The surface this binder covers runs along one helix of the target, from Asp12 to Glu24, crosses the loop at Val31 and Thr32, and continues onto strand residues Leu34 to Ser38, with Thr44 and Ala46 beside them. It offers two kinds of chemistry: acidic and polar side chains on the helix (Asp12, Asn13, Asp16, Gln17, Glu24), and a less polar strand patch where Ala35, Ile36, Thr44 and Ala46 lie near the basic Lys37. The target is a BON domain-containing protein from a Caldilineaceae bacterium, and the binder is a nanobody. Every structure and every binding outcome described here was computed by prediction; none was measured at the bench.

Target sequence: MRIPFLTKRFNDNALDQCVMVSLESDGLIDVTRLAIKSDNGVITIAGRTRNVFEKKRVGNVAQQGLDAAGLRFQQIVDRIVIE

Starting nanobody sequence: EVQLVESGGGLVQPGGSLRLSCAASGRTDRISAMAWFRQAPGQEREFVAGIGVRSGKILYADSVRGRFTNSRDNSKNTLYLQMNSLRAEDTAVYYCAATLWYTSSELTNPEQYEYWGQGTLVTVSS

Modelled complex:
Amino acid sequence: MRIPFLTKRFNDNALDQCVMVSLESDGLIDVTRLAIKSDNGVITIAGRTRNVFEKKRVGNVAQQGLDAAGLRFQQIVDRIVIE
Amino acid sequence: EVQLVESGGGLVQPGGSLRLSCAASGRTDRISAMAWFRQAPGQEREFVAGIGVRSGKILYADSVRGRFTNSRDNSKNTLYLQMNSLRAEDTAVYYCAATLWYTSSELTNPEQYEYWGQGTLVTVSS
């Protein structure tokens, strides 16, 4: 049994910021139609993309950015609508 | 869940000043942006001023730039709107709004705000 520390397990503000910076830096994603909300390490990305390839790219870029930053998170939830 | 309560509205003469307050409670540590909107009778809700809590970005509608100052007291989770040089056309119900969603863009779109106060009336009249 692991004894937890009396600190927050996830830094949700850092997760939001890292994901947005990663998406902005990619250059092929229109971030102006996206929104991010993290709650206890569960990162939800919502909004709209123009096609399925951009939608998949958002998830991949977010994952890669979080991994590169070494930030602890639970999962990425994709709620993006294609238009 | 976030609750917002506005205060500070009232009757003031043209050229006068008023300070509005919006007290936030609940999950205030997760608020990403806050803004003031206003609505005059028969008009659509109009953006007045906004602040990106994490970015520190402050934006004003052109109609209020230079006359209104938007600021936030982090210790009290309170958004303020200092309104100077008030005009008759500033008469409206002023609403405080907040969102937990982090975006790269607009503070100006009311559809991006999840939480709204009930409003405070500002009347500018002789």
């Amino acid at each position: 049994m692991r004894i937890p520390f009396l600190t927050k397990r996830f830094n949700d503000n850092a997760l939001d910021q890292c994901v947005m910076v990663s998406l902005e830096s990619d250059g092929l994603i229109d971030v102006t139609r996206l929104a991010i909300k993290s709650d206890n390490g569960v990162i939800t990305i919502a909004g709209r993309t123009r096609n399925v390839f951009e939608k998949k790219r958002v998830g991949n870029v977010a994952q890669q950015g979080l991994d590169a930053a070494g930030l602890r998170f639970q999962q990425i939830v994709d709620r993006i609508v294609i238009e | 869940e976030v609750q917002l309560v506005e205060s500070g509205g009232g009757l003031v003469q043209p050229g006068g000043s008023l300070r509005l307050s919006c007290a936030a409670s609940g999950r205030t540590d997760r608020i990403s942006a806050m803004a003031w909107f206003r609505q005059a009778p028969g008009q659509e809700r109009e953006f007045v001023a906004g602040i990106g809590v994490r970015s520190g970005k402050i934006l004003y509608a052109d109609s209020v730039r230079g006359r209104f100052t938007n600021s936030r007291d982090n210790s009290k989770n309170t958004l303020y709107l200092q309104m100077n040089s008030l005009r008759a056309e500033d008469t409206a119900v002023y609403y405080c709004a907040a969102t937990l969603w982090y975006t790269s863009s607009e503070l100006t779109n009311p559809e991006q705000y999840e939480y709204w106060g009930q409003g405070t009336l500002v009347t500018v009249s002789s």

Residues are numbered sequentially along each chain, not by an antibody scheme. In the starting model, the first binding loop (CDR1) placed Arg27 in a salt bridge with target Asp39 and Arg30 among the helix residues. Arg54 of CDR2 also reached the helix. The long CDR3 supplied Trp101, Tyr102, Thr103 and Ser104 to the centre of the interface, and Glu114 to target Lys37.

The first variant carried the edit R30K in CDR1. Arg30 had lain against target Asp12, hydrogen-bonded to Asn13, formed a salt bridge with Asp16, and used its side chain to hydrogen-bond the backbone of Ser38. Binding of the binder after R30K was predicted to be worse than that of the parent sequence, which therefore stayed in place. Lys30 kept only a salt bridge, now with Asp12, and the Glu114 bridge to target Lys37 was also lost in the model. Lysine keeps the positive charge but has fewer hydrogen-bonding groups than arginine, which probably explains why it could not hold the same set of partners.

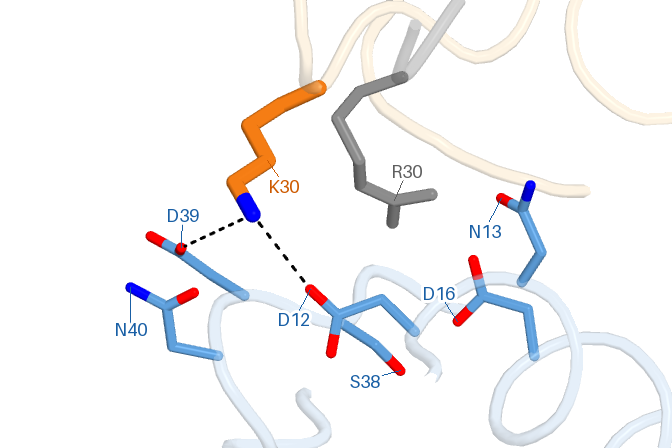
R30K, with the old side chain in gray, the new one in orange and target residues in blue, including Asp12, Asn13, Asp16 and Ser38. The close-ups each come from a single predicted structure, whose polar contacts are dashed; some don't hold up in repeat predictions, and the text doesn't count them.

The next variant combined two CDR1 edits, D29S and R30G. Asp29 had made only marginal contact with target Asn13, while Arg30 held the four-residue network just described. The binder with D29S and R30G was predicted to underperform the parent sequence by a wide margin, and neither edit was kept. The model could not place either new residue with confidence. Glycine has no side chain with which to replace arginine's charge and hydrogen bonds, a likely contributor, though the pair was not tested separately.

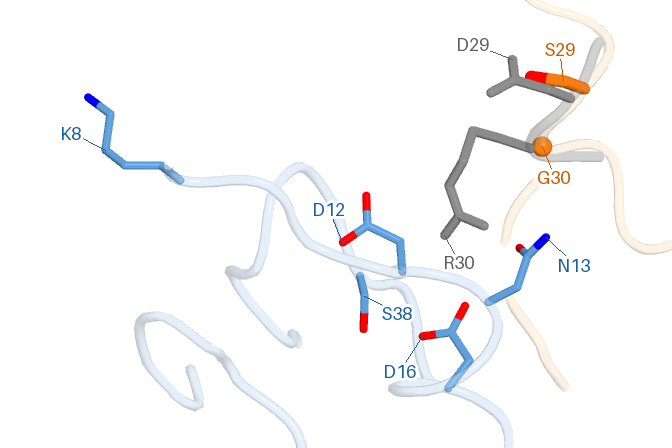
D29S and R30G, drawn with target residues Lys8, Asp12, Asn13, Asp16 and Ser38.

The edit L107G fell in CDR3, at a position where Leu107 had no steady contact with the target. Versus the parent sequence, the L107G variant was probably the stronger binder, by prediction, and it became the new parent. Gly107 did not touch the target either. The one contact gained was elsewhere in the loop, where binder Leu100 now lay against target Lys37. Glycine is more flexible than leucine and may have let the loop settle differently, but the contacts alone do not establish that.

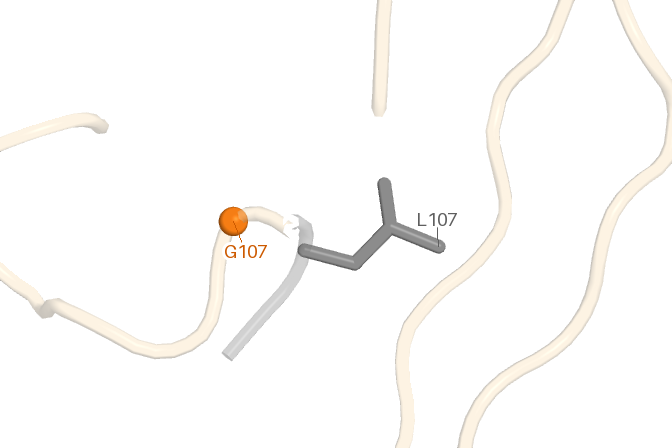
L107G in CDR3, with no target residue close enough to be drawn.

With glycine at 107 retained, the edit R54L was made in CDR2. Arg54 had hydrogen-bonded to target Asn13 and formed a salt bridge with Asp16. According to the prediction, R54L appeared to be neutral, and the parent sequence was left unchanged. Leu54 gave up both polar contacts and rested against Asn13 and Gln17 instead, while binder Tyr102 also came to rest on Gln17. The new packing may have offset the lost charge pairing.

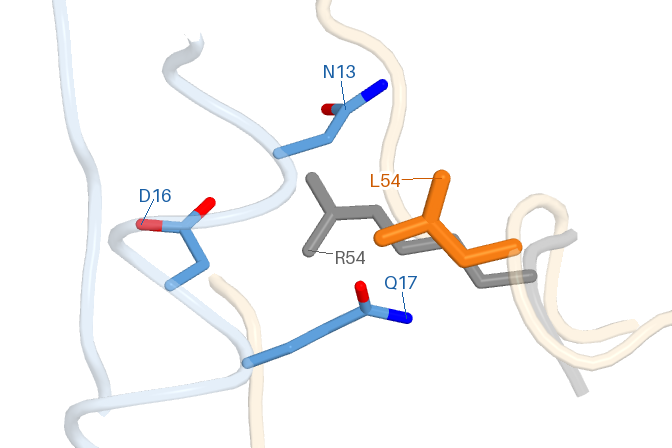
R54L in CDR2, drawn with target residues Asn13, Asp16 and Gln17.

The same position was then given a different side chain, R54H, replacing the same hydrogen bond to Asn13 and salt bridge with Asp16. The flag on R54H was a possible no-op for predicted affinity, so Arg54 remained in the parent sequence. His54 lay against Asn13 and hydrogen-bonded to Gln17, and Tyr102 again gained contact with Gln17. A smaller polar ring thus found substitute partners on the same stretch of helix, which plausibly balanced the loss of the salt bridge.

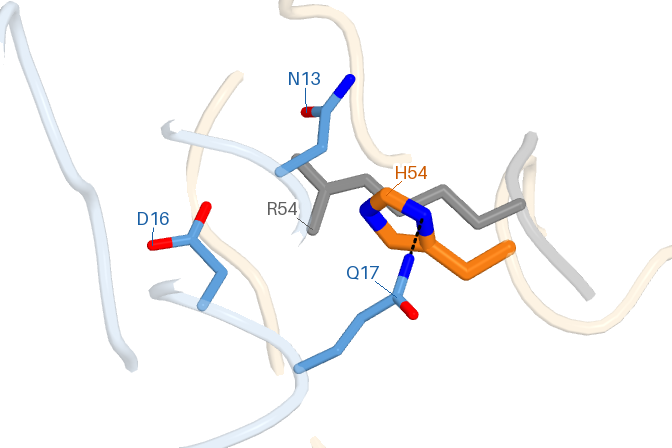
R54H in CDR2, drawn with target residues Asn13, Asp16 and Gln17.

Back in CDR3, the edit S105V changed a residue that only grazed target Thr32. S105V was scored, and the predicted verdict was a gain; valine at 105 joined glycine at 107 in the parent sequence. Val105 itself still only grazed Thr32. The additions were at other positions: the backbone of binder Asp29 hydrogen-bonded to target Asn13, and Tyr102 lay against Gln17 as well as Asp16 and Met20. Those contacts may have helped, but how a change at 105 would bring them about is not clear from the model.

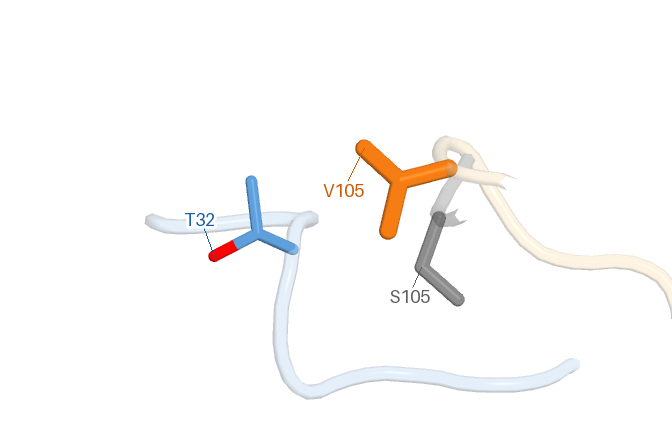
S105V in CDR3, drawn with target residue Thr32.

Two edits came together in the following variant, D29Y in CDR1 and L100I in CDR3. In the parent, the Asp29 backbone hydrogen-bonded to target Asn13, and Leu100 lay against target Lys37. Binding of the binder after D29Y and L100I was predicted to be far worse than that of the parent sequence, which was kept. Ile100 still lay against Lys37, and Tyr29 only brushed Asp39. The larger change was in Arg30, which left Asp12, Asn13 and Asp16 for a salt bridge with Asp39, and so came close to the like-charged Lys37. Losing that helix network probably hurt, though the model cannot say which edit was responsible.

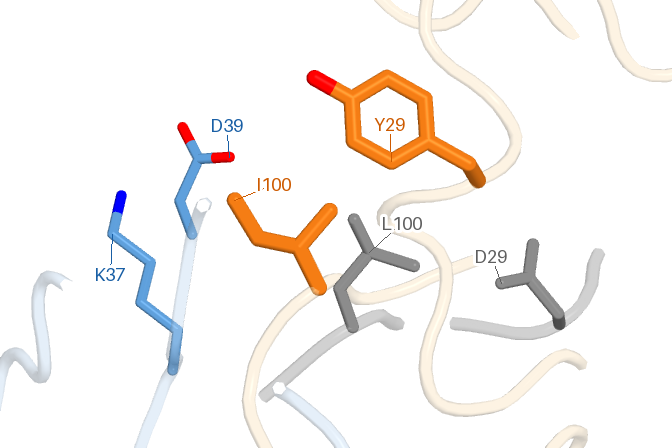
D29Y and L100I, drawn with target residues Lys37 and Asp39.

The edit W101S addressed the broadest contact in CDR3. Trp101 had covered target Ala35, Ile36, Lys37, Thr44 and Ala46. The binder with W101S was predicted to underperform the parent sequence by a large margin, and tryptophan was retained. Ser101 had no confidently predicted position. Serine is small and polar, and it most likely could not fill the space that the large aromatic ring had occupied over the strands.

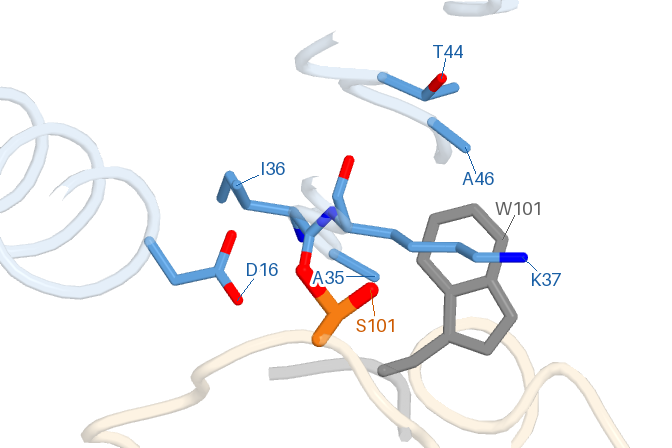
W101S in CDR3, drawn with target residues Asp16, Ala35, Ile36, Lys37, Thr44 and Ala46.

The next variant paired R30P in CDR1 with Y102H in CDR3. Arg30 still held its contacts with Asp12, Asn13, Asp16 and the Ser38 backbone, while Tyr102 lay against Asp16, Gln17 and Met20 and shared a backbone-to-backbone hydrogen bond with Ile36. Versus the parent sequence, the variant with R30P and Y102H was probably the weaker binder, by prediction, and was not carried forward. Pro30 only skimmed Ser38 and Asp39. His102 kept Met20 and the backbone bond but lost Asp16 and Gln17. Proline's uncharged side chain cannot replace arginine's salt bridge, a likely part of the loss; the share due to histidine is unresolved.

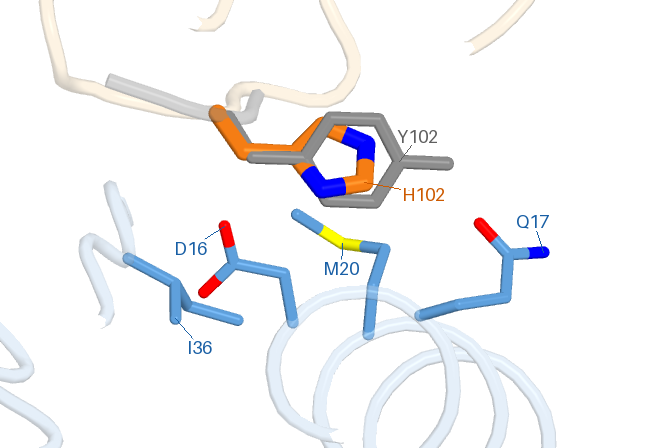
Y102H, from the variant that also carried R30P, drawn with target residues Asp16, Gln17, Met20 and Ile36.

Y102H was then paired with R30K, a milder change at position 30. The original residues and their contacts were the same as before: Arg30 on the helix and at Ser38, Tyr102 on Asp16, Gln17 and Met20. By prediction, R30K with Y102H appeared to compromise binding, and the parent sequence stood. Lys30 kept a single salt bridge, with Asp12, and His102 again touched only Met20 besides its backbone bond to Ile36. Fewer polar contacts at 30 and a smaller ring at 102 may both have counted, but this pair does not separate them.

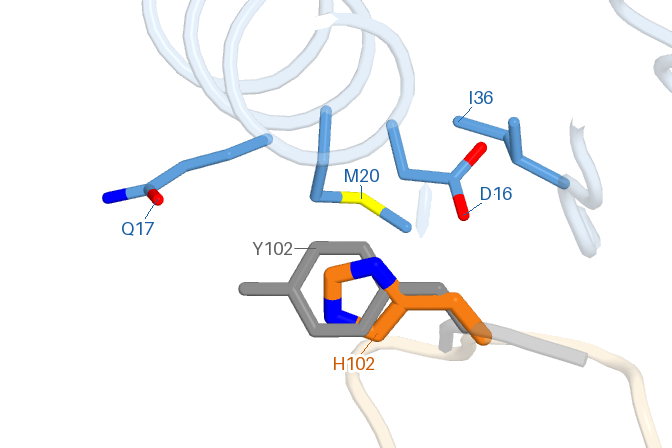
Y102H, from the variant that also carried R30K, drawn with target residues Asp16, Gln17, Met20 and Ile36.

Another double variant joined R27H in CDR1 to R54V in CDR2. Arg27 had formed a salt bridge with target Asp39, and Arg54 had bonded to Asn13 and Asp16. The flag on R27H with R54V was again a possible no-op for predicted affinity, and both arginines stayed. His27 had no steady target contact, while Val54 rested against Asn13 and Gln17. The Glu114 bridge to Lys37 and the Asp29 backbone bond also disappeared. New packing by valine may have compensated, although the contacts do not fully explain such an even result.

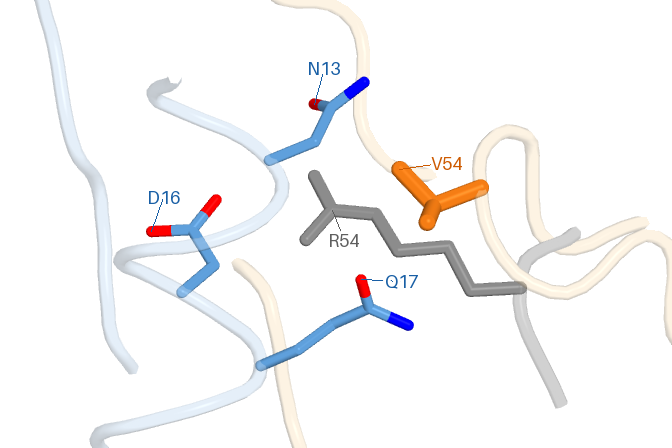
R54V, from the variant that also carried R27H, drawn with target residues Asn13, Asp16 and Gln17.

The edit L100R put a positive charge where Leu100 had lain against target Lys37. L100R was scored, and the predicted verdict was a loss; leucine was kept. Arg100 formed a salt bridge with Asp39 but sat close to Lys37, which carries the same charge. Binder Arg30 shifted too, bridging to Asp12 and Asp39 and losing Asn13 and Asp16. Repulsion from Lys37, together with the disturbed Arg30 network, probably outweighed the new salt bridge.

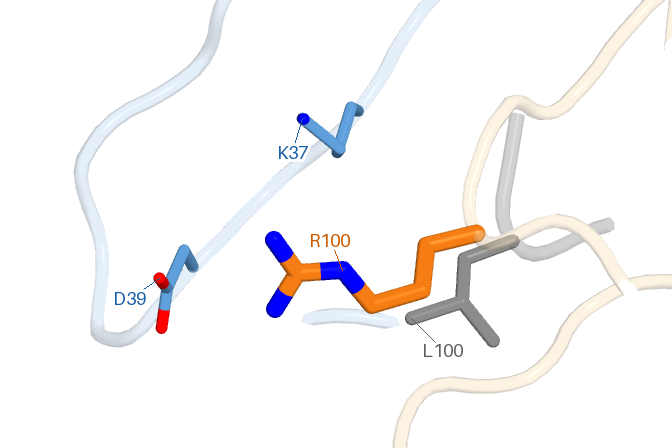
L100R in CDR3, drawn with target residues Lys37 and Asp39.

Two further CDR3 edits were made together, S104R and E106P. Ser104 had lain against target Met20 and Val31 and hydrogen-bonded to the backbone of Val31; Glu106 had no steady target contact. Binding of the binder after S104R and E106P was predicted to be better than that of the parent sequence, and both edits were carried forward. Arg104 formed a salt bridge with target Glu24, while Pro106 remained without steady contact. The Arg27 bridge to Asp39 was lost. Pairing opposite charges at Glu24 plausibly helped, but proline's contribution was not isolated.

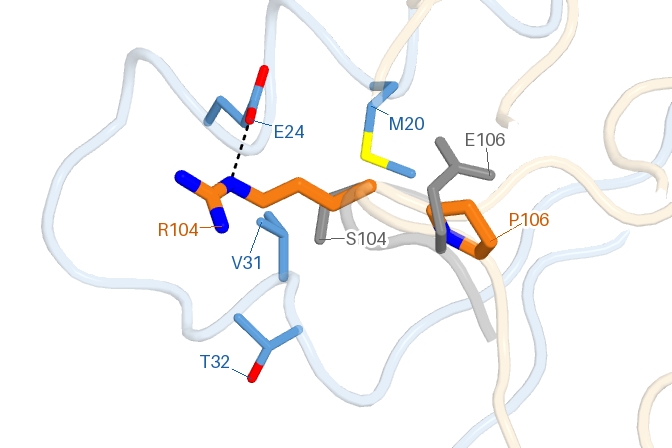
S104R and E106P in CDR3, drawn with target residues Met20, Glu24, Val31 and Thr32.

On this updated parent, the edit E111S replaced a CDR3 glutamate that had no steady contact with the target. The binder with E111S was predicted to match the parent sequence, and Glu111 was retained. Ser111 made no steady contact either. Removing a charge that met nothing on the target would be expected to matter little.

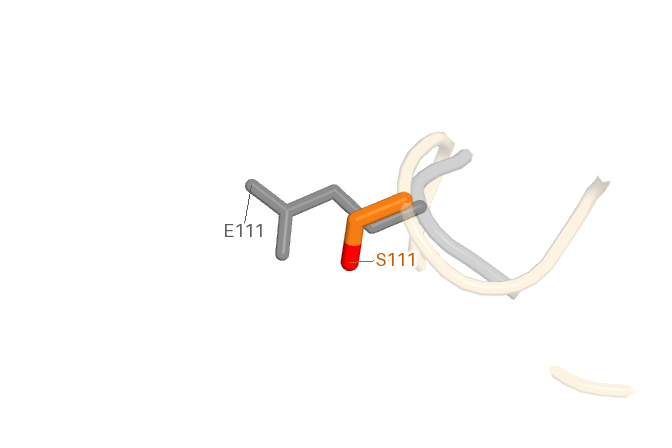
E111S in CDR3, with no target residue close enough to be drawn.

The neighbouring edit, P110Y, exchanged a proline that likewise lay away from the target. Versus the parent sequence, the P110Y variant was probably an equally good binder, by prediction, and the parent was unchanged. Tyr110, despite its large aromatic ring, found no steady contact. Bulk seems to have added little where it did not reach the target.

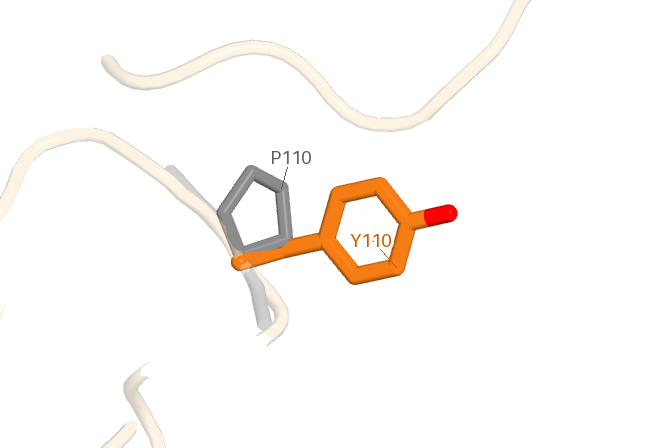
P110Y in CDR3, with no target residue close enough to be drawn.

The edit V105A revisited position 105, where valine in the current parent no longer had a steady target contact. By prediction, V105A appeared to be neutral, and Val105 stayed. Ala105 had no steady contact either. Both side chains are nonpolar and neither relied on a target partner, which fits the even result.

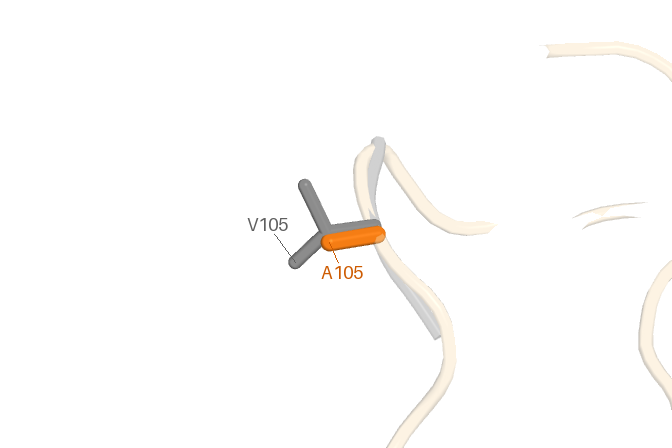
V105A in CDR3, with no target residue close enough to be drawn.

The best design overall was therefore the parent sequence carrying S104R, S105V, E106P and L107G. It was predicted to bind far better than the starting nanobody, with a confidently modelled interface.

Final nanobody sequence: EVQLVESGGGLVQPGGSLRLSCAASGRTDRISAMAWFRQAPGQEREFVAGIGVRSGKILYADSVRGRFTNSRDNSKNTLYLQMNSLRAEDTAVYYCAATLWYTRVPGTNPEQYEYWGQGTLVTVSS

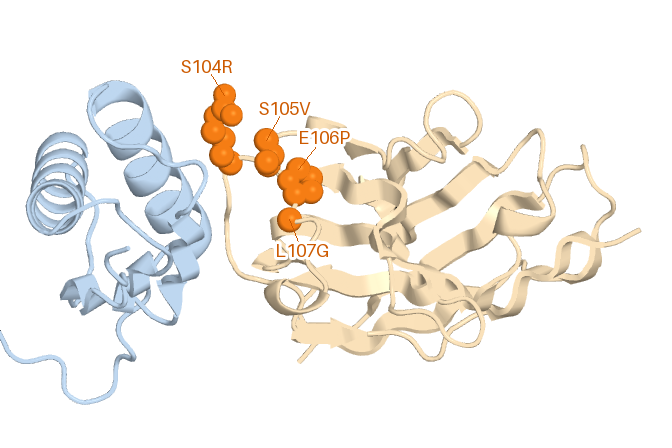
The whole final complex, with the target in pale blue, the binder in pale orange, and the side chains that differ from the start as orange spheres.

For this target, the predictions favor arginine at binder position 30, where its charge and hydrogen-bonding groups can serve Asp12, Asn13, Asp16 and the Ser38 backbone together. Lysine alone was predicted to be weaker there, and the variants with glycine or proline, each tested beside another edit, also fell behind. They favor a large aromatic side chain at 101, where tryptophan covers the strand patch and serine was predicted to fail badly. At 100, a nonpolar leucine beside target Lys37 looks preferable to a positive charge; isoleucine was tried only alongside D29Y, so it remains unjudged.

Tyrosine at 102 is a sensible choice for its contacts with the helix, but histidine was tested only with changes at Arg30, so the need for tyrosine is less certain. Arginine at 104 offers a charge partner for target Glu24, with the caution that its gain came together with E106P. Position 54 looks tolerant: leucine and histidine each matched arginine, and valine did so alongside R27H. The salt bridges from Arg27 and Glu114 also appear dispensable, since each was absent from at least one variant that held its predicted binding.

Away from direct contact, the predictions favor glycine at 107 and valine over serine at 105, with alanine at 105 later matching valine. Changes at 110 and 111 made little difference. The main things to avoid are stripping the arginine from position 30, shrinking the aromatic at 101, and placing a positive charge at 100 against Lys37.